Editing a minibinder against the Flavonifractor plautii sensory rhodopsin transducer

Target sequence, possibly one domain of the transducer: MGYKYKWYIPDAYLHSRGTGYFTSHEGCAFINETDRDAHVRFTFYFQDREPMTGYTSVVPARRTKHARFDLMENDKGEPVPMNVGYAVVVESDMDMPVQFSHCDTSQPELTFTTTMVPHITLDRED

Starting binder, 66 residues: NELRIKILKAQIAEVEAAQEALVQKVRKPTNGMLDSDELMAYDREMQALQGQKHDLHQQLKAAQAQ

Structure prediction before any mutation:
């Protein structure tokens, strides 16, 4: 597989919807400036259980895309778990800017954070 | 007052069930995820349900504090 590019999000958490006005959610945003579709996969890592795999997305040529972790299922129909800490490894066949956003509304005073995720190239030669 | 608290709790549970049903309707294994129209529709519907739940929780808090 040609997943040459990798991003790490070492600390993430999908909160339950809570009682505030807005719902908790988190995810990644991508921009694909090229004339080719970008293929993305996500692996979720936990402190005390095996990683969850098989989450994928496509960022079409010349488009932006939002991958919402609260709306994802993997190839086994498993959603991303709520109320447990995880890390996310994002991989793609295309080098793209990646933004991670986290919205916590578990309390009435919401918290919203966003960051650009630095990348690491997996294969410099192959 | 006890009856009002029970009714409010039941109404909150109904909204939470509707929220879960909405999530199940849109949560699918896809390479593309929701398109922008589908995501906007989901967010609008979920926000309306969340607002209803928030208002019911405020009413419940007031009833419990009486």
């Amino acid at each position: 597989m040609g997943y040459k590019y990798k991003w790490y999000i070492p600390d993430a958490y999908l909160h339950s919807r809570g009682t505030g006005y807005f719902t908790s959610h988190e995810g990644c945003a991508f921009i694909n400036e090229t004339d080719r579709d970008a293929h993305v996969r996500f692996t979720f890592y936990f402190q005390d259980r095996e990683p969850m795999t098989g989450y994928t997305s496509v960022v079409p040529a010349r488009r932006t895309k939002h991958a919402r972790f609260d709306l994802m299922e993997n190839d086994k129909g498993e959603p991303v778990p709520m109320n447990v800490g995880y890390a996310v490894v994002v991989e793609s066949d295309m080098d793209m800017p990646v933004q991670f956003s986290h919205c916590d509304t578990s309390q009435p005073e919401l918290t919203f954070t966003t960051t650009m995720v630095p990348h690491i190239t997996l294969d410099r030669e192959d | 007052n006890e009856l009002r608290i029970k009714i409010l709790k039941a109404q909150i549970a109904e909204v939470e069930a509707a929220q879960e049903a909405l999530v199940q309707k849109v949560r699918k294994p896809t390479n593309g995820m929701l398109d922008s129209d589908e995501l906007m529709a989901y967010d609008r519907e979920m926000q309306a349900l969340q607002g209803q739940k928030h208002d019911l929780h405020q009413q419940l808090k007031a009833a419990q504090a009486q």

The site on the target spans the strand residues T56 to V58 and T64 to R68, and the loop residues R17 to T23, D70 to E73 and P79. The binder has two helices joined by a loop. All the structures and binding outcomes here come from computation, and none has been measured.

Edits always name binder residues, and each design is built on and compared with the running best. That is initially the starting binder, which the model cannot place reliably on the target.

Design 1. G32W puts a large aromatic side chain on a loop glycine with no known contacts. The edit is predicted to be neutral. The binder's placement stays uncertain, and G32 is retained.

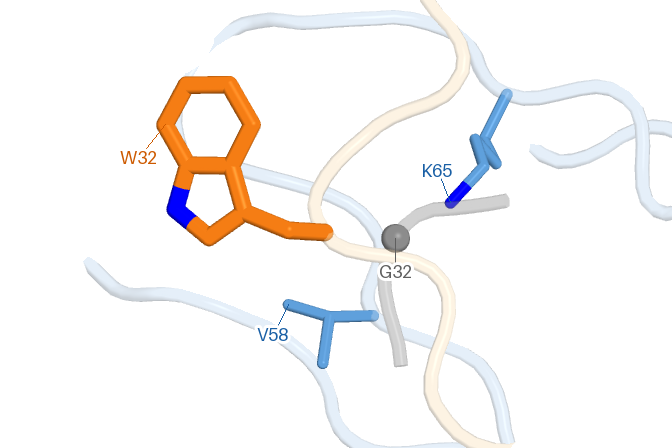
G32W near target V58 and K65, with the old side chain gray, the new one orange and target residues blue. Here and below, any dashes link polar atoms that lie close in one sampled model; the text counts only contacts that most of the models share.

Design 2. M33S shortens the next loop residue, also without known contacts, and makes it polar. This ranks higher and becomes the running best. The binder now has a defined pose, although S33 only grazes target K65. So little contact hardly explains the gain; perhaps serine lets the loop settle against the target's strand more easily than methionine does.

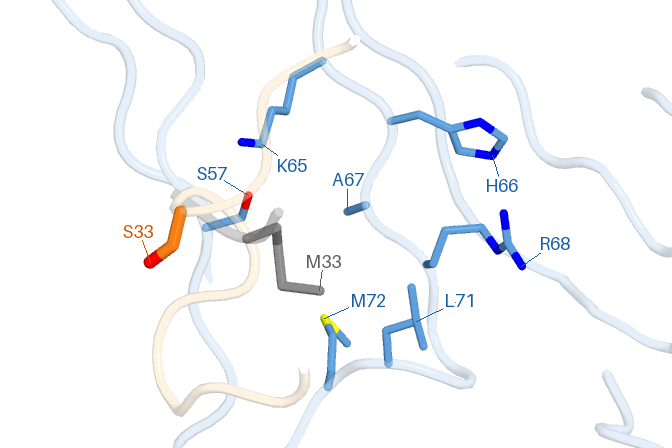
M33S with target S57, K65 to R68, L71 and M72.

Design 3. Q19D+L34R+D43S alters all three binder segments. Q19 in helix 1 rests against target R17, L34 in the loop hydrogen-bonds through its backbone to target K65, and D43 in helix 2 forms a salt bridge with target R68. The set is predicted to be strongly deleterious, and no reliable pose remains. Removing an acid while adding an arginine may suit this basic patch poorly, though the edits cannot be separated.

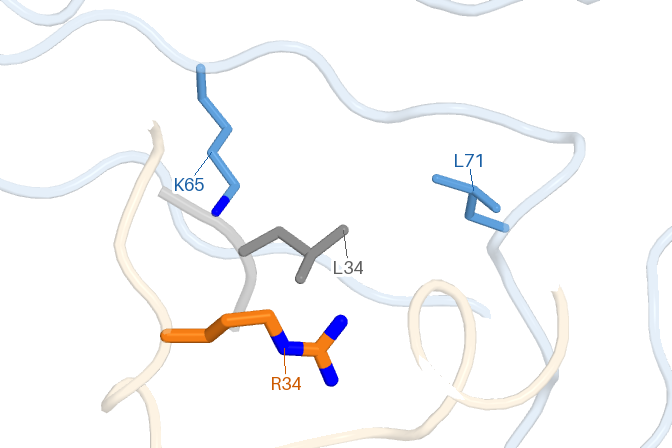
L34R laid onto the earlier design's pose, with target K65 and L71.

Design 4. In R27D+D43E+H54R, the helix 1 arginine being replaced hydrogen-bonds to the backbone of target D70 and lies across L71, M72, E73 and P79. Binder D43 pairs with target R68, while H54 in helix 2 bonds to the target's T19 backbone and contacts G20 and Y21. The design ranks far lower, with its placement unresolved. E43 keeps its charge, but D27 brings a short acid to an already acidic target loop, which is one plausible cause.

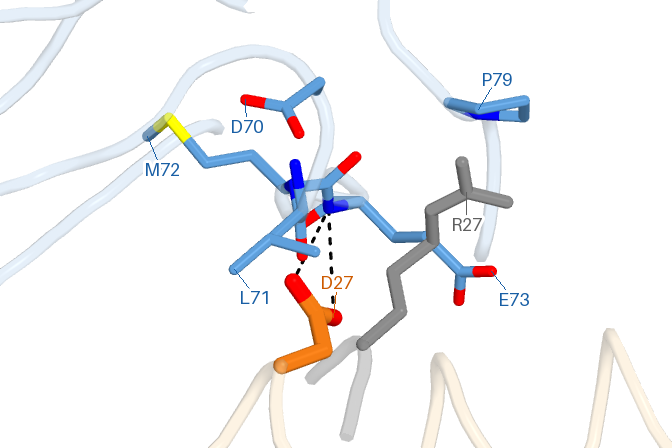
R27D with target D70 to E73 and P79.

Design 5. Q50Y+D55Q changes helix 2. Q50 hydrogen-bonds to the backbone of target R17, G18 and G20 and nestles against Y21 to T23, whereas D55 just brushes Y21. The pair is expected to hurt badly, and the model can no longer place the binder. A bulky tyrosine probably cannot reproduce the glutamine amide's bonds, though D55Q may contribute.

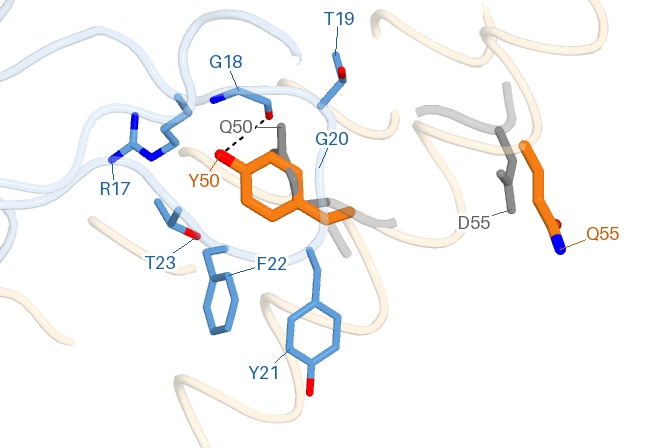
Q50Y and D55Q with target R17 to T23.

Design 6. L39N+Y42F+Q47N trims side chains along helix 2. L39 leans on target H66 and R68, Y42 on L71, and Q47 touches F22 while bonding to the backbone of Y21. This ranks lower and leaves the pose uncertain. Lost nonpolar surface at 39, the missing hydroxyl at 42 or shorter reach at 47 could each be responsible.

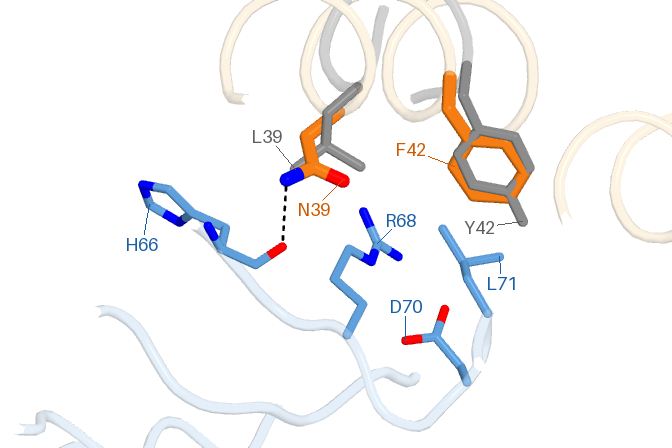
Y42F and L39N with target H66, R68, D70 and L71.

Design 7. S33N+Q50E enlarges the serine that skims target K65 and charges the glutamine bonded to the target's R17 to G20 backbone. The combination is predicted to be deleterious, with no dependable pose. Glutamate keeps glutamine's shape but cannot donate hydrogen bonds, which may matter here; the role of N33 is unresolved.

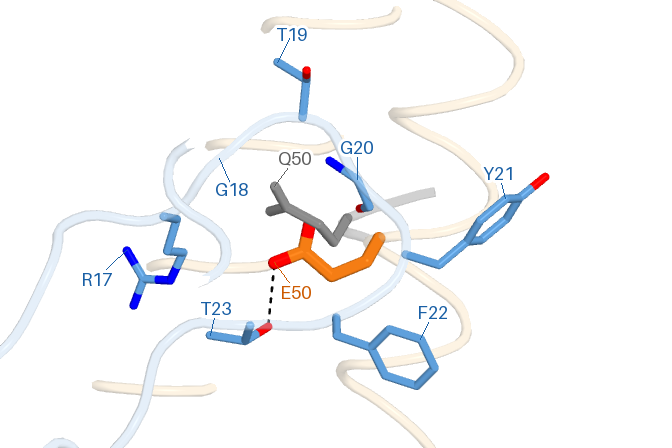
Q50E with target R17 to T23.

Design 8. D43I+M46Y+H54W makes helix 2 bulkier. D43 is the partner of target R68, M46 sits against R17 and T23, and H54 meets T19 to Y21. The result ranks much lower, and its binding mode is unclear. Isoleucine cannot form the salt bridge, and the larger rings may crowd the target loop.

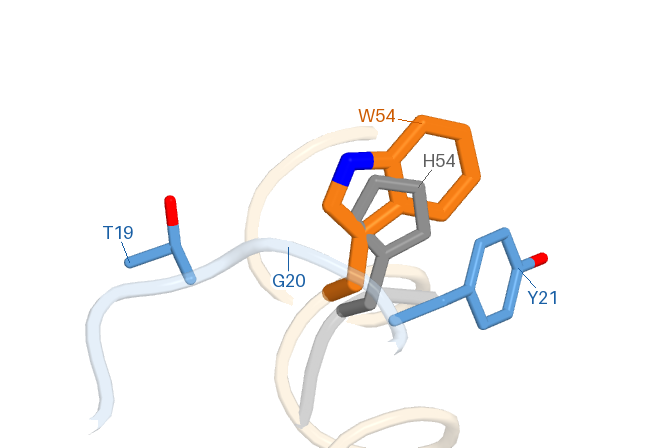
H54W laid onto the earlier design's pose, with target T19, G20 and Y21.

Design 9. E20H+T30S+L39K replaces a helix 1 glutamate salt-bridged to target R17, a threonine lightly touching T56, and the leucine against H66 and R68. A large loss in binding is predicted, and the pose is no longer defined. Charge offers a possible reason, since target R17 loses an acidic partner and R68 gains a positive neighbor.

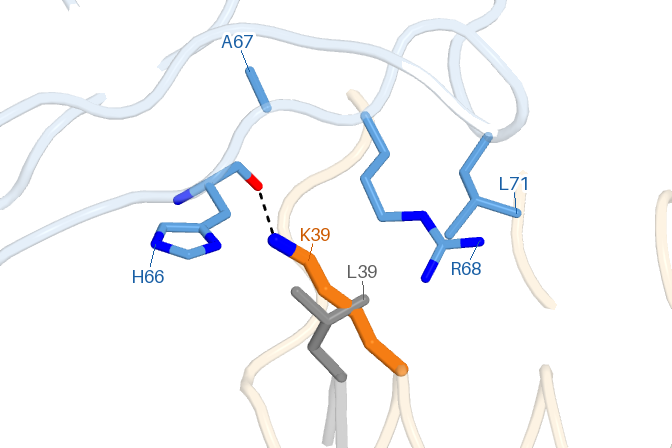
L39K with target H66, A67, R68 and L71.

Design 10. E20H+G32P+Y42E again changes the partner of target R17, along with the glycine whose backbone bonds to K65 and the tyrosine against L71. It ranks far lower, without a trustworthy pose. Proline restricts the backbone and lacks an amide hydrogen, and glutamate is a poor cover for a leucine, so several causes are plausible.

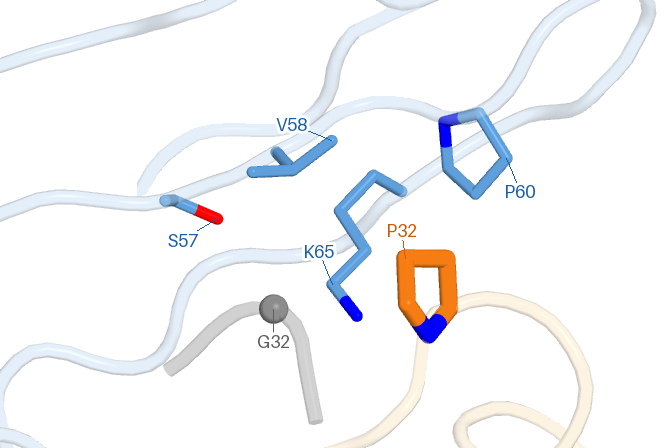
G32P laid onto the earlier design's pose, with target S57, V58, P60 and K65.

Design 11. A13K+S36D+Q47W changes two residues with no lasting target contact, A13 in helix 1 and S36 early in helix 2, plus the glutamine beside target Y21 and F22. The set is predicted to be beneficial and becomes the running best. K13 still makes no steady contact, but D36 hydrogen-bonds to target T64 and H66, including the H66 backbone. W47 gives up the Y21 bond, packs against F22 and T23, and bonds to T23. Binder S33 also gains a bond to target K65. The new acceptor and the broad indole ring both look useful, though neither is tested alone.

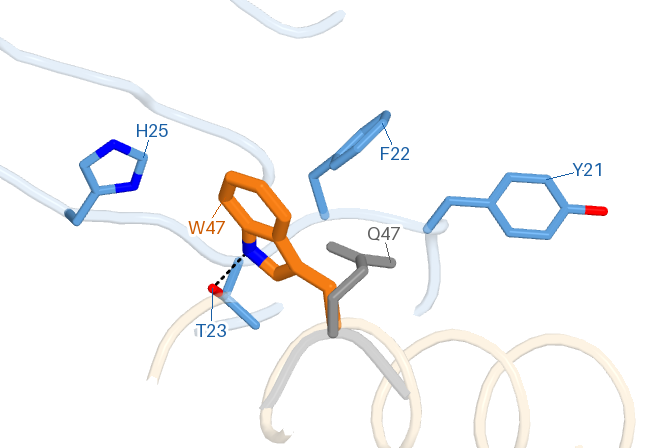
Q47W with target Y21, F22, T23 and H25.

Design 12. N31F makes an aromatic of a loop asparagine that lightly touches target T56 to V58. The edit is expected to hurt. F31 does reach target M72, but a new hydrophobic contact need not be a net gain: the ring may disturb a loop conformation that asparagine favors.

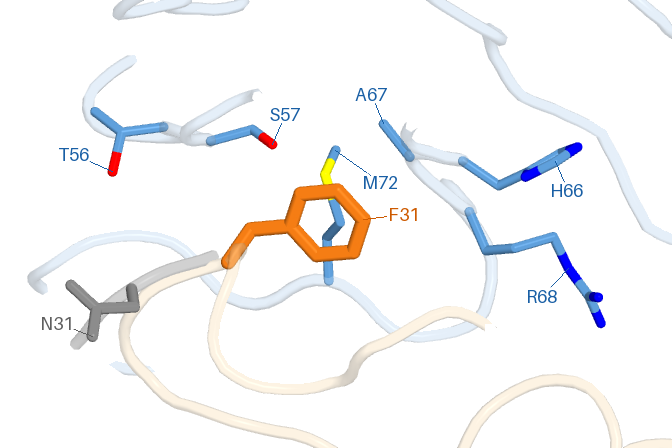
N31F with target T56, S57, H66 to R68 and M72.

Design 13. S33M+D36Y+W47Q restores two starting residues and puts a ring at 36. Beforehand, S33 bonds to target S57 and K65, D36 to T64 and H66, and W47 lies against F22 and T23. This ranks lower. Q47 recovers its contacts with target Y21 and F22, but neither M33 nor Y36 engages the target steadily. That fits a preference for short polar residues beside these strands, without isolating any edit.

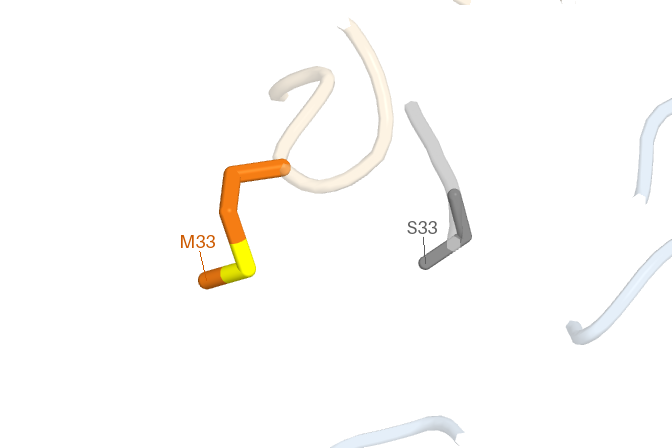
S33M, with the old binder laid onto the new pose and no target residue close enough to draw.

Design 14. E20L+R27H+W47H replaces a glutamate now only grazing target R17, the arginine bonded to the D70 backbone, and the tryptophan on F22 and T23. The trio is predicted to be strongly deleterious, and the binder's position becomes uncertain. Histidine has neither arginine's reach nor tryptophan's surface, so two separate contact patches may suffer together.

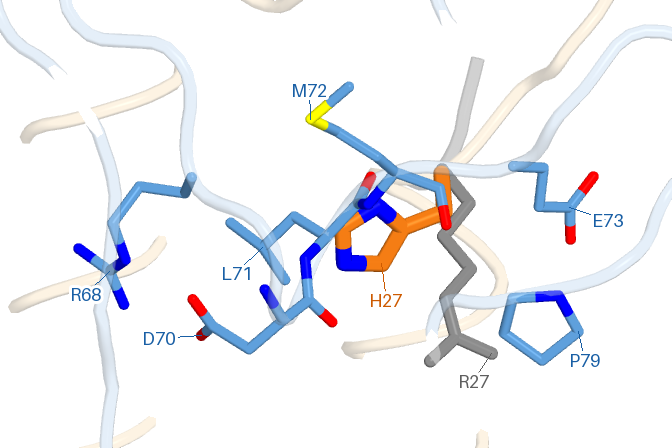
R27H laid onto the earlier design's pose, with target R68, D70 to E73 and P79.

Design 15. Q50E now comes alone, at the glutamine bonded to the backbone of target R17, G18 and G20. It ranks far lower, and no reliable pose survives. Because the shape hardly changes, the likely cause is chemical: a carboxylate cannot donate to backbone carbonyls and is costly to bury.

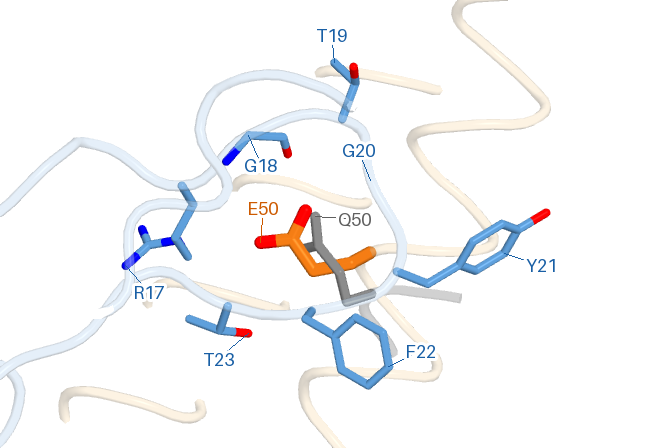
Q50E on its own, with target R17 to T23.

Design 16. K13A+K53I returns the noncontacting position 13 to alanine and replaces a helix 2 lysine bonded to the backbone of target G18. The pair is expected to help and is carried forward as the running best. A13 stays clear of the target, and I53 only brushes G18 and T19. Binder W47 also loses its packing against target T23, and Q50 its bond to R17, so the contacts do not explain the gain.

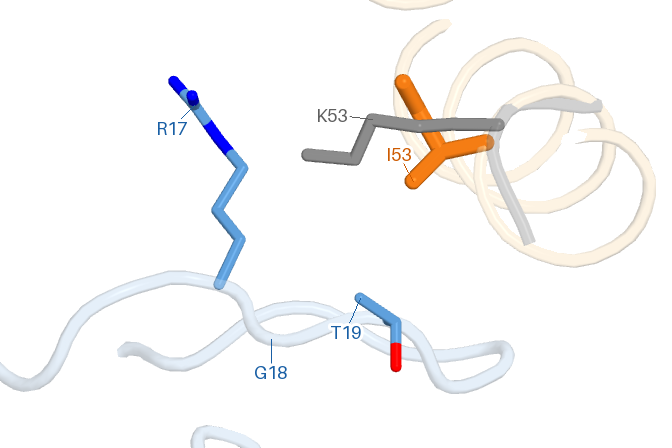
K53I with target R17, G18 and T19.

Design 17. Q19M replaces the helix 1 glutamine resting against target R17 with a nonpolar chain of similar size. The edit is predicted to hurt severely, and the pose becomes unreliable. Simple packing does not account for such a drop, though the neutral amide may suit the surroundings of the arginine better.

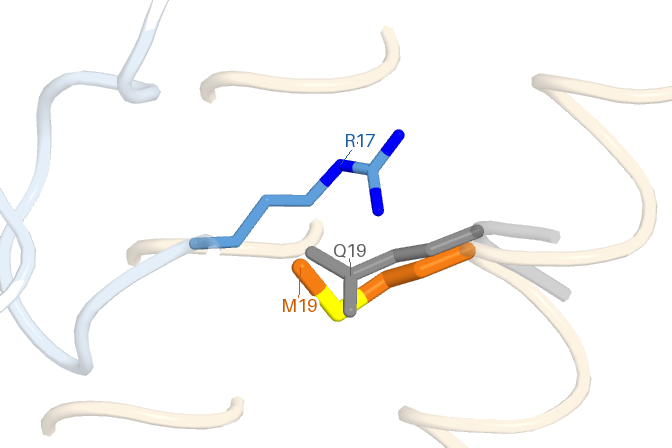
Q19M with target R17.

Design 18. P29E replaces a proline near the end of helix 1 that has only glancing contact with target T56, E73 and N74. This ranks far higher and takes over as the running best. E29 has no steady target contact, but its neighbors gain some: V26 packs against target L71, N31 bonds to the E73 backbone, and G32 pairs backbone to backbone with R68. Removing proline's constraint probably lets the helix end and loop fit the target better.

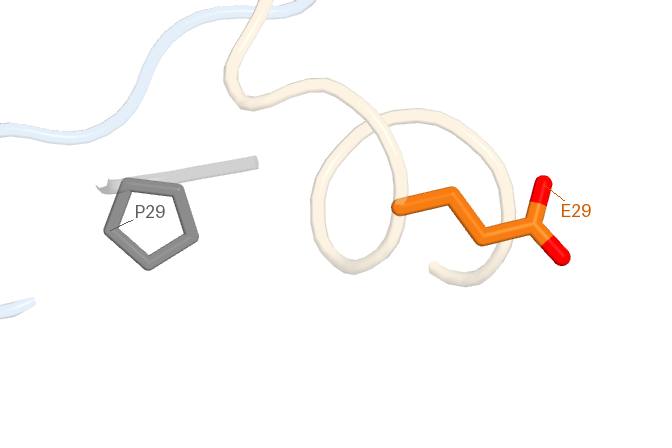
P29E, with the old binder laid onto the new pose and no target residue close enough to draw.

Design 19. R27M+Q50L puts nonpolar residues in place of the arginine bonded to the target's D70 backbone and the glutamine bonded to the G18 and G20 backbone. The pair is predicted to be strongly deleterious. M27 still touches target L71 and E73, and L50 still touches Y21 to T23, but their hydrogen bonds are gone. Binder W47 also loses hold of target T23, and H54 no longer packs against G20. Shape alone seems insufficient at one or both positions.

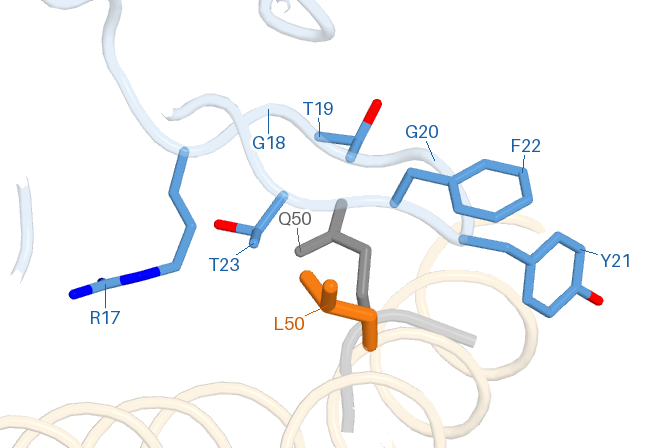
Q50L with target R17 to T23.

The overall best is design 18, which carries P29E+M33S+S36D+Q47W+K53I. It ranks far above the start, and its interface is modelled with confidence.

Final binder: NELRIKILKAQIAEVEAAQEALVQKVRKETNGSLDDDELMAYDREMWALQGQIHDLHQQLKAAQAQ

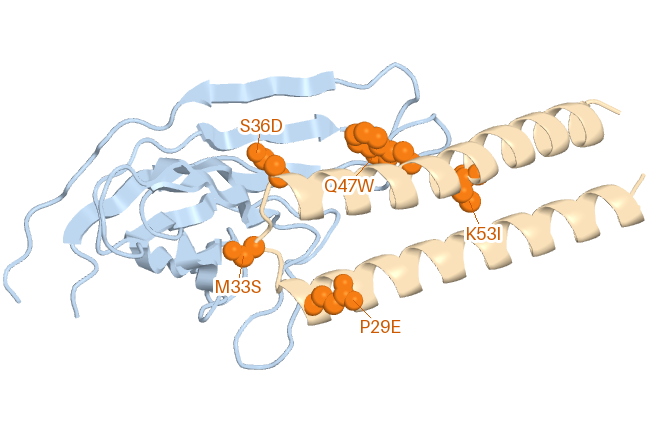
The final complex, with the target pale blue, the binder pale orange and side chains that differ from the start as orange spheres.

The predictions favor a binder that satisfies this target's exposed backbone. At the target's R17 to T23 loop, that means a neutral amide at binder position 50, supported by a large aromatic at 47, M46 for packing, H54 for packing and hydrogen bonds, and H57 against target T19. Glutamine is also preferred to methionine at 19, beside target R17.

Around target D70 to E73, the favored binder has a long hydrogen-bond donor, R27, with V26, L34 and Y42 covering target L71. Along the strands, it uses the backbones of G32 and L34, small polar residues at 31 and 33, an acceptor at 36 for target H66, and nonpolar L39 and acidic D43 against target R68. Many of these preferences rest on contacts and combined edits, so they are less certain than the single-edit results.

Those single edits argue against proline at 29, phenylalanine at 31, methionine at 19 or 33, and glutamate at 50. More broadly, the predictions favor keeping the hydrogen bonds to the target's backbone over trading them for hydrophobic bulk, and leaving the binder's loop free to fit against the strands.